The starting design is an 80-residue minibinder that lays its third and fourth helices against a helical stretch of a mobilization protein from Arenibacter. All structures and binding outcomes here come from prediction, and none has been measured.

Target sequence: MKRTYIRFRCSIYEKKLLKKRAQRAGISLSEYCRSSAFGNTVIERLTPEQLECCRTLVKYKNNFTSIGNMFRKRNPKLAHEVEKLAEEIRLHLYNFKKIKK

Starting binder: SEERKRRVREYGAQMLEALKKGDKKRAKELLKKIVEQIPVPPGAIAYRYYLLERLFDRMADKDPEAFVEAVVLAVAQLLN

Co-folded model of the target and the binder:
Amino acid sequence: MKRTYIRFRCSIYEKKLLKKRAQRAGISLSEYCRSSAFGNTVIERLTPEQLECCRTLVKYKNNFTSIGNMFRKRNPKLAHEVEKLAEEIRLHLYNFKKIKK
Amino acid sequence: SEERKRRVREYGAQMLEALKKGDKKRAKELLKKIVEQIPVPPGAIAYRYYLLERLFDRMADKDPEAFVEAVVLAVAQLLN
């Protein structure tokens, strides 16, 4: 698959903050921005247990997305229901960061 | 592990048989056994079962073969 670039403007302060968040998460700036834009939770200040929980939920989300893709042509109704589950997990990850418990 | 994947496939086959007979209680018991093959914390098991039970309620009667195949594939991917 060929890769390309996305560019956007931000303040110097915003650039420094994004770089720090990516560093704390242990990933590149590009990966941090891409993950955040797709609704993935990038964990910065969670306990080891909370971090493991979030990683497990990301795995479940990606797992249901994969099954949905496999069945999209063969069984669109099943694919739709499975993708609803993946979206529900995505919303849980977003709210988990806001609510904290 | 290869052993857990074999159990998942065996439970999946039994679940399909139960669904063909209309035995939903046994089918849901087998779904729980399939989910329990994933080595994760108990809360994560309960949440995964909750999601798959909702899929069960919507799809198992309409297309039991596709439902079972999707469940077995989903769990097998997590065991890799």
């Amino acid at each position: 698959m060929k890769r390309t670039y996305i560019r956007f403007r931000c303040s110097i302060y915003e650039k420094k903050l994004l770089k720090k968040r990516a560093q704390r998460a242990g990933i590149s700036l590009s990966e941090y921005c891409r993950s955040s834009a797709f609704g993935n939770t990038v964990i910065e200040r969670l306990t080891p247990e909370q971090l493991e929980c979030c990683r497990t939920l990301v795995k479940y989300k990606n797992n249901f997305t994969s099954i949905g893709n496999m069945f999209r042509k063969r069984n669109p109704k099943l694919a739709h229901e499975v993708e609803k589950l993946a979206e529900e997990i995505r919303l849980h990850l977003y709210n988990f960061k806001k609510i904290k418990k | 592990s290869e052993e857990r994947k074999r159990r998942v496939r065996e439970y999946g086959a039994q679940m399909l048989e139960a669904l063909k007979k209309g035995d939903k209680k046994r089918a849901k018991e087998l779904l729980k056994k399939i989910v329990e093959q994933i080595p994760v914390p108990p809360g994560a098991i309960a949440y995964r079962y909750y999601l798959l039970e909702r899929l069960f309620d919507r799809m198992a009667d309409k297309d039991p073969e596709a439902f079972v195949e999707a469940v077995v594939l989903a769990v097998a991917q997590l065991l890799n």

On helix 3, the binder's Y47, L51, L52 and L55 cover a hydrophobic strip that includes the target's L57, F64, L78, V82, L85 and I89. Beside them, the binder's R54 and R58 form salt bridges with the target's E88 and E81. Helix 4 rests against the target's Y60, N63, I67 and F71. Every mutation is made in the binder, and each candidate is built on and compared with the current lead, initially this design.

## Candidate 1

Q: What does E69M do?

A: It is expected to reduce affinity sharply and is dropped. On helix 4, E69 lies against the target's F71 and forms a salt bridge with its R74. Methionine cannot pair with that charge, which may matter, but the model finds no reliable bound arrangement to inspect.

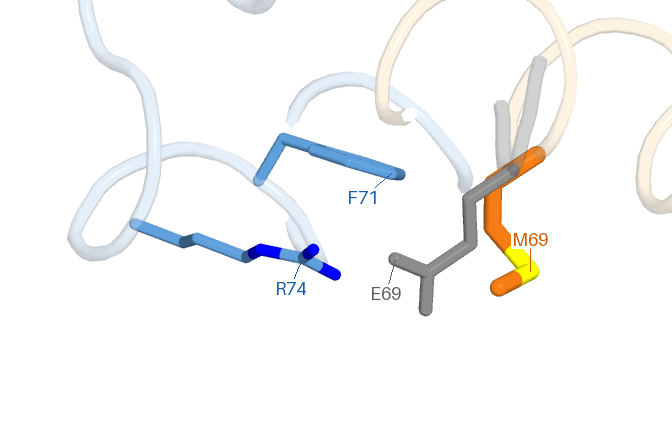
E69M beside the target's F71 and R74, with the old side chain gray, the new one orange and target residues blue. In every panel, a dashed line is a polar contact in that particular model; the text counts only contacts that most of the models share.

## Candidate 2

Q: How does E69P fare?

A: It is strongly disfavored by the calculation, so the starting design stays. Again the binder cannot be placed with confidence. Proline can distort a helix, but both replacements remove the acid facing the target's R74, suggesting a shared cause.

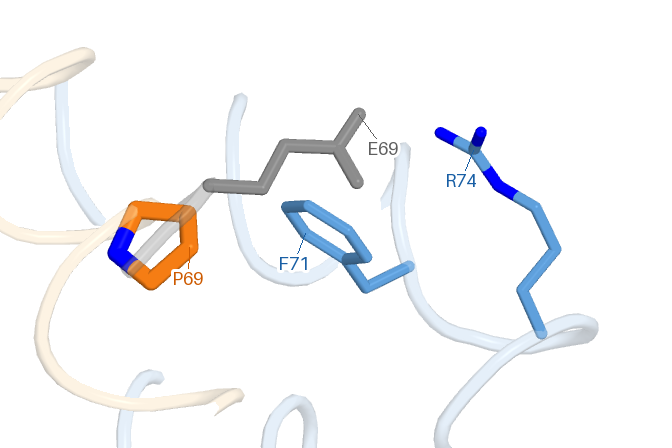
E69P with the target's F71 and R74.

## Candidate 3

Q: What comes of V40D?

A: It is expected to enhance affinity greatly and becomes the current lead. In the loop before helix 3, valine only grazes the target's Y60. Aspartate hydrogen-bonds to that tyrosine and forms a salt bridge with the target's K59, while the binder's A44 settles against Y60. This spot appears to suit a short polar side chain.

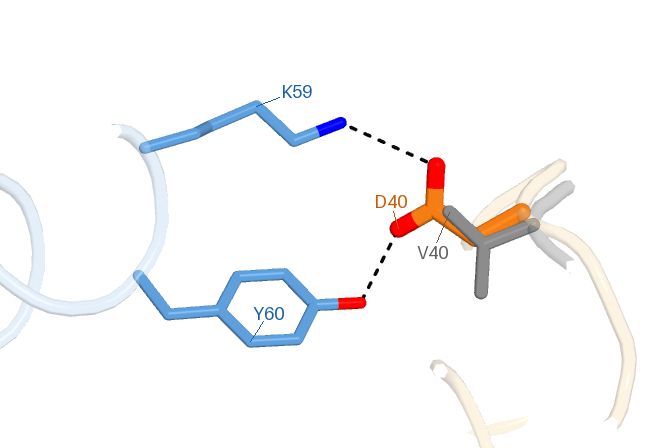
V40D with the target's K59 and Y60.

## Candidate 4

Q: What about F67Y?

A: Predicted binding is about the same, and the mutation is not kept. F67 on helix 4 just brushes the target's L78, and tyrosine makes no lasting contact. The position seems peripheral to the interface.

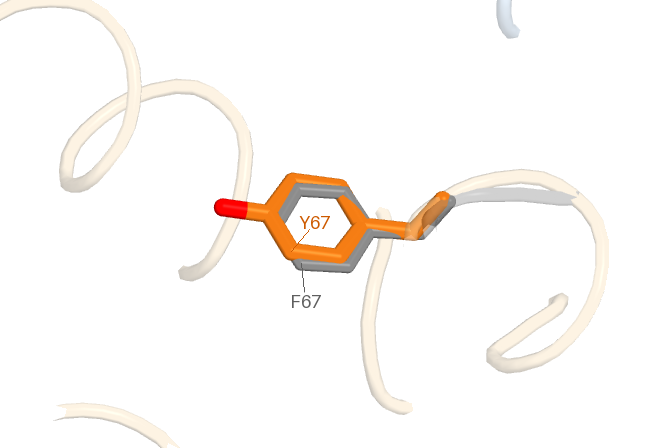
F67Y, with no target residue near enough to draw.

## Candidate 5

Q: How does M59Y compare?

A: The calculation is indifferent, so methionine stays. On helix 3, M59 touches the target's K77, L78 and E81. Tyrosine gives up E81 and hydrogen-bonds to the target's N75, while contacts of the binder's L55 and R58 shift. The gains and losses may cancel.

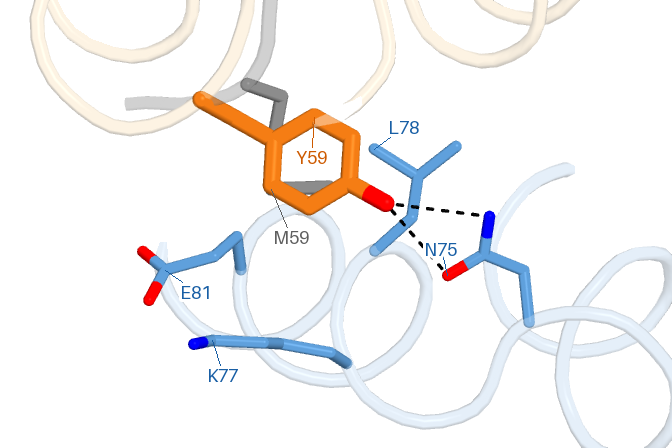
M59Y among the target's N75, K77, L78 and E81.

## Candidate 6

Q: What happens with D40Y?

A: The binder is much less likely to bind, by the model, and D40 is retained. Tyrosine loses aspartate's links to the target's K59 and Y60 and finds no stable replacement. The binder's R48 also loses its hydrogen bond to the target's N63. The ring is probably too bulky to place its hydroxyl where the short acid reaches.

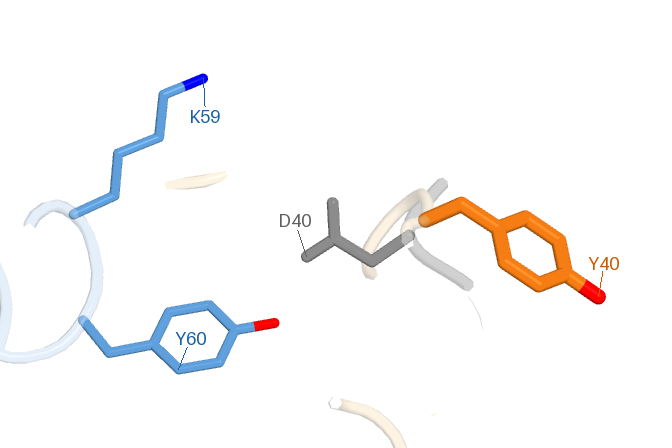
D40Y with the target's K59 and Y60.

## Candidate 7

Q: What is the effect of A44L+M59R+A76E?

A: The combination is computed to be favorable and becomes the current lead. On helix 3, leucine at 44 reaches the target's C53 and T56, where alanine touched Y60. R59 keeps methionine's contacts with the target's K77, L78 and E81. Position 76 on helix 4 stays clear of the target.

Elsewhere, the binder's Y47 and R48 gain contacts with the target's Y60, while the salt bridge from D40 and the bond from R48 to N63 disappear. The binder's K62 also no longer sits near the like-charged target K77. No single mutation can be credited.

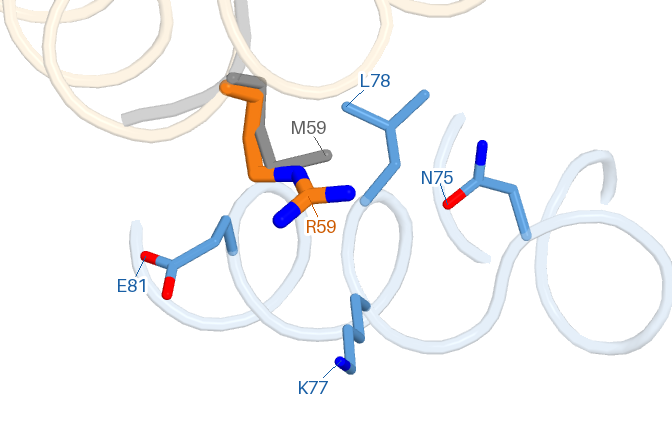
M59R with the target's N75, K77, L78 and E81.

## Candidate 8

Q: What does R54A do?

A: It is expected to hurt and is set aside. Alanine on helix 3 cannot reach the target, so the salt bridge to its E88 is lost. The binder's L51 and L55 pick up contacts with the target's E88 and L85, but these apparently do not make up for the charge pair.

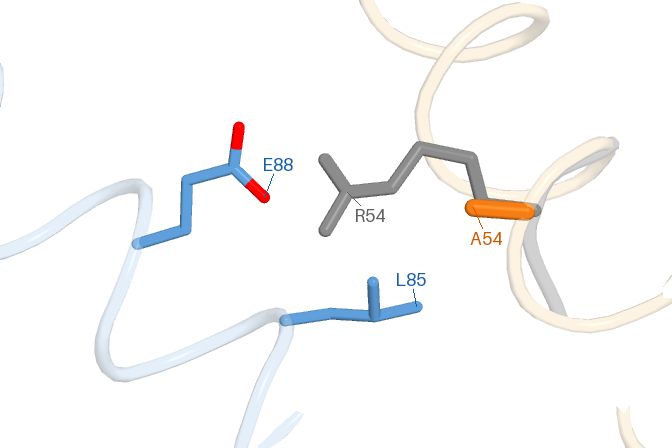
R54A with the target's L85 and E88.

## Candidate 9

Q: How does R48I fare?

A: Expected affinity hardly moves, and the current lead stands. On helix 3, arginine lies against the target's Y60 and hydrogen-bonds to it. Isoleucine trades that bond for contact with the target's F64, while the binder's L51 loses F64 and its Q77 loses the target's N63. A positive charge seems unnecessary here.

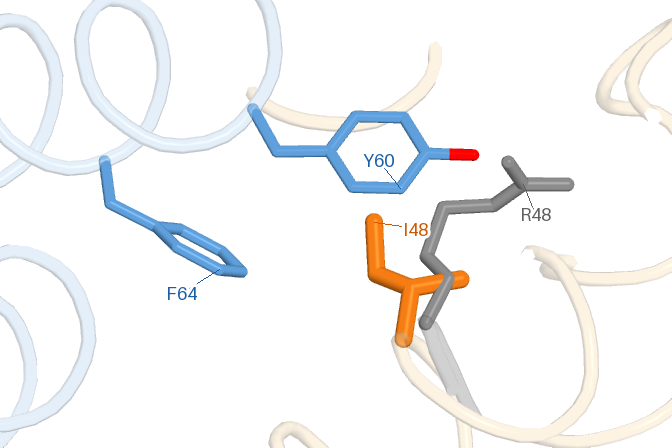
R48I with the target's Y60 and F64.

## Candidate 10

Q: What comes of R48Y?

A: It is favored by the calculation and becomes the current lead. Tyrosine gives up arginine's hydrogen bond to the target's Y60, but nestles against Y60 and F64 and bonds to N63. The salt bridge between the binder's D40 and the target's K59 also returns. Since isoleucine touched the same rings without benefit, the advantage plausibly comes from combining an aromatic face with a hydroxyl.

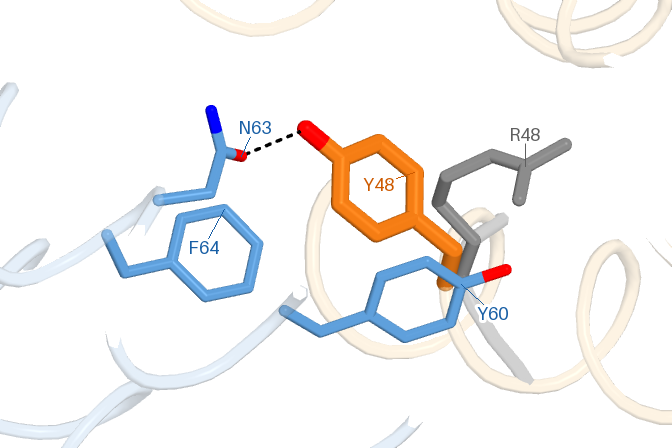
R48Y among the target's Y60, N63 and F64.

## Candidate 11

Q: What about Y47F?

A: It is computed to be neutral and is not adopted. In the current lead, Y47 on helix 3 rests on the target's L57 and I89. Phenylalanine keeps both and also touches the target's H92, suggesting that the hydroxyl is dispensable.

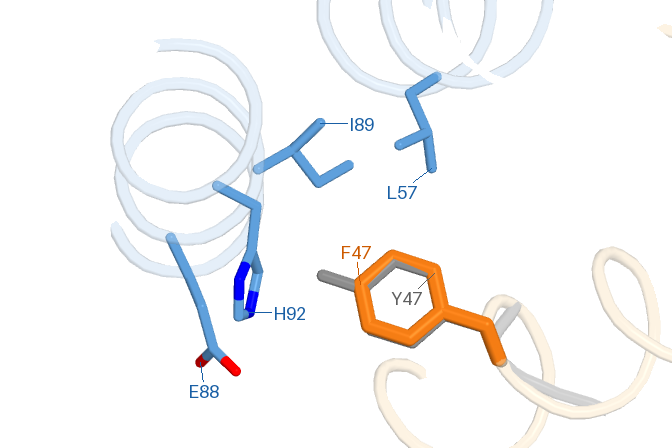
Y47F with the target's L57, E88, I89 and H92.

## Candidate 12

Q: What happens with Y47L+Y48M+R54Y?

A: This set is computed to be unfavorable and is discarded. Leucine at 47 loses the target's I89 and scarcely reaches L57. M48 still meets the target's Y60 and F64 but drops the hydrogen bond to N63. Y54 exchanges the salt bridge to the target's E88 for contact with L85, and the binder's D40 loses its salt bridge too. The cost of R54A suggests that losing arginine contributes, though the effects cannot be separated.

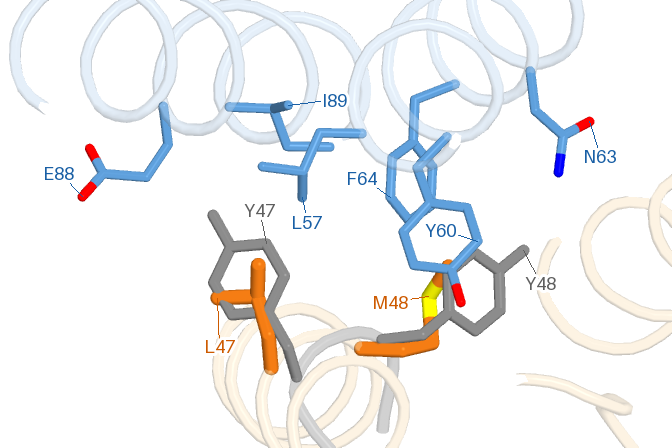
Y48M and Y47L with the target's L57, Y60, N63, F64, E88 and I89.

## Candidate 13

Q: How does L44P compare?

A: The model sees little difference, and leucine stays. L44 now touches the target's C53, T56, L57 and Y60, whereas proline keeps only T56 and Y60. Leucine's extra reach therefore seems inessential, and proline may be tolerated because it sits near the start of helix 3.

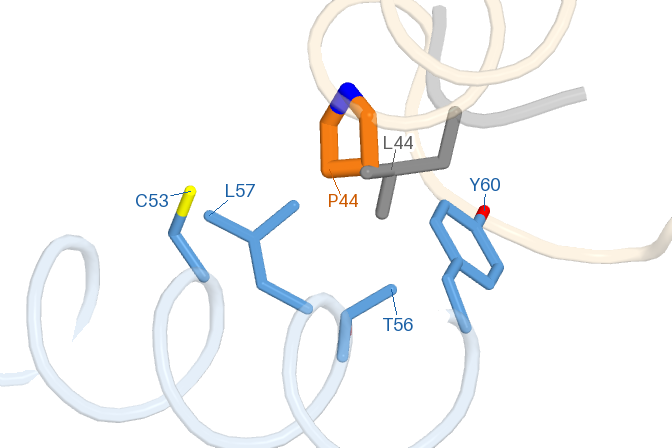
L44P with the target's C53, T56, L57 and Y60.

## Candidate 14

Q: What is the effect of Q77M?

A: It is expected neither to help nor to hurt, so glutamine remains. On helix 4, Q77 hydrogen-bonds to the target's N63 and S66, while methionine leans on the target's I67. Hydrophobic contact may offset the lost bonds.

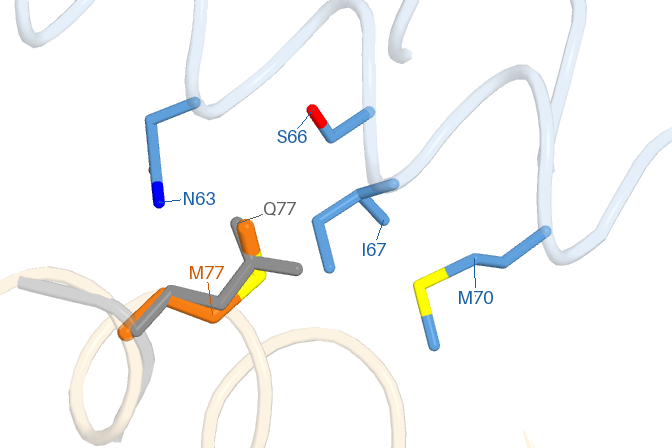
Q77M with the target's N63, S66, I67 and M70.

## Candidate 15

Q: What does R58L+A70P+L78N do?

A: It is expected to reduce affinity substantially and is not kept. Leucine at 58 still touches the target's E81 but loses the salt bridge, along with the like-charge encounter with K84. P70 adds the target's I67 and M70 to alanine's contact with F71, yet may strain helix 4. On that helix, N78 hydrogen-bonds to the target's K59 and N63 but gives up leucine's hold on Y60. The binder's E69 also slips off the target's F71. Any of these mutations could be responsible.

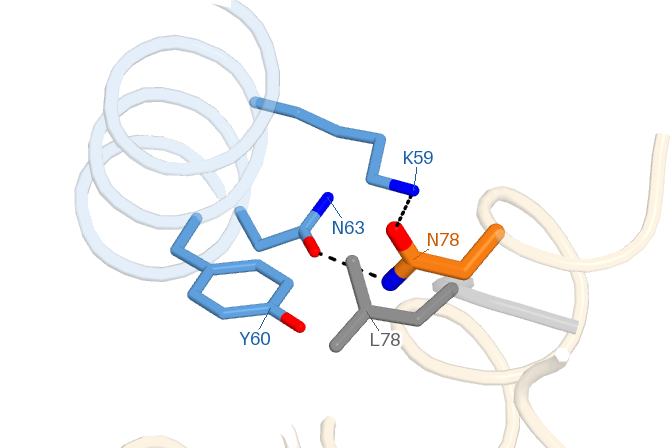
L78N with the target's K59, Y60 and N63.

## Candidate 16

Q: How does D40N fare?

A: Predicted affinity is essentially unchanged, and aspartate stays. Asparagine loses the salt bridge to the target's K59 but preserves the hydrogen bond to Y60. Alongside the valine and tyrosine results, this suggests that the hydrogen bond matters more than the charge.

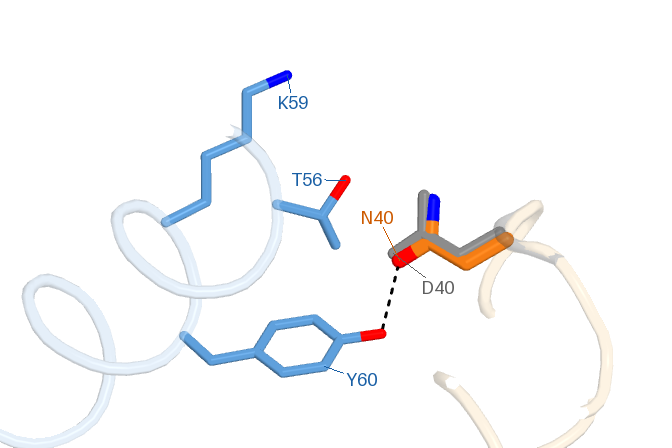
D40N with the target's T56, K59 and Y60.

## Candidate 17

Q: What comes of A70V?

A: It comes out about even in the calculation and is not carried forward. Valine keeps alanine's contact with the target's F71 and adds I67 and L78, while the binder's R59 loses the target's K77. The contacts do not explain why the added packing brings no predicted gain.

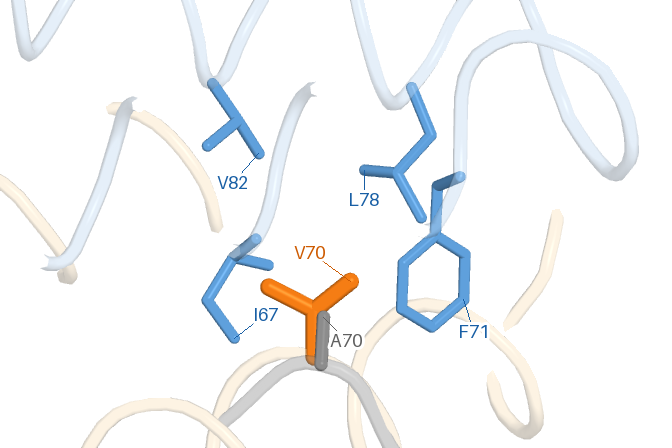
A70V with the target's I67, F71, L78 and V82.

## What the target wants

The best design overall is candidate 10, which carries V40D+A44L+R48Y+M59R+A76E. Its interface is modelled with confidence, and it is much more likely to bind than the starting design, by the model.

Final binder: SEERKRRVREYGAQMLEALKKGDKKRAKELLKKIVEQIPDPPGLIAYYYYLLERLFDRRADKDPEAFVEAVVLAVEQLLN

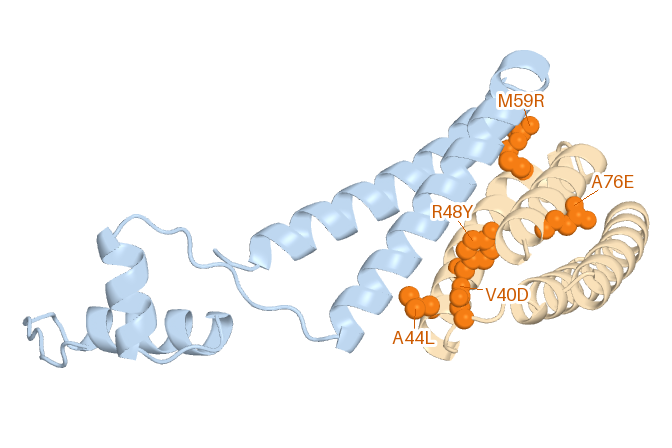
The final complex, with the target pale blue, the binder pale orange and side chains that differ from the start as orange spheres.

The predictions favor a hydrophobic center with polar anchors around it. The binder's L51, L52 and L55, never varied here, cover the target's F64, L78, V82, L85 and I89. Beside them, binder position 47 takes either tyrosine or phenylalanine, and position 48 does best with tyrosine, which meets the target's Y60, F64 and N63 together.

At the edges, the predictions favor aspartate or asparagine at binder position 40 to hydrogen-bond with the target's Y60, arginine at 54 opposite the target's E88, and glutamate at 69 by the target's F71 and R74. Binder positions 44, 59, 67, 70 and 77 each accept an alternative with little computed change.

The calculations argue against valine or tyrosine at 40, methionine or proline at 69, and alanine at 54, as well as the combinations Y47L+Y48M+R54Y and R58L+A70P+L78N. Simply touching more of the target is not enough to improve predicted binding.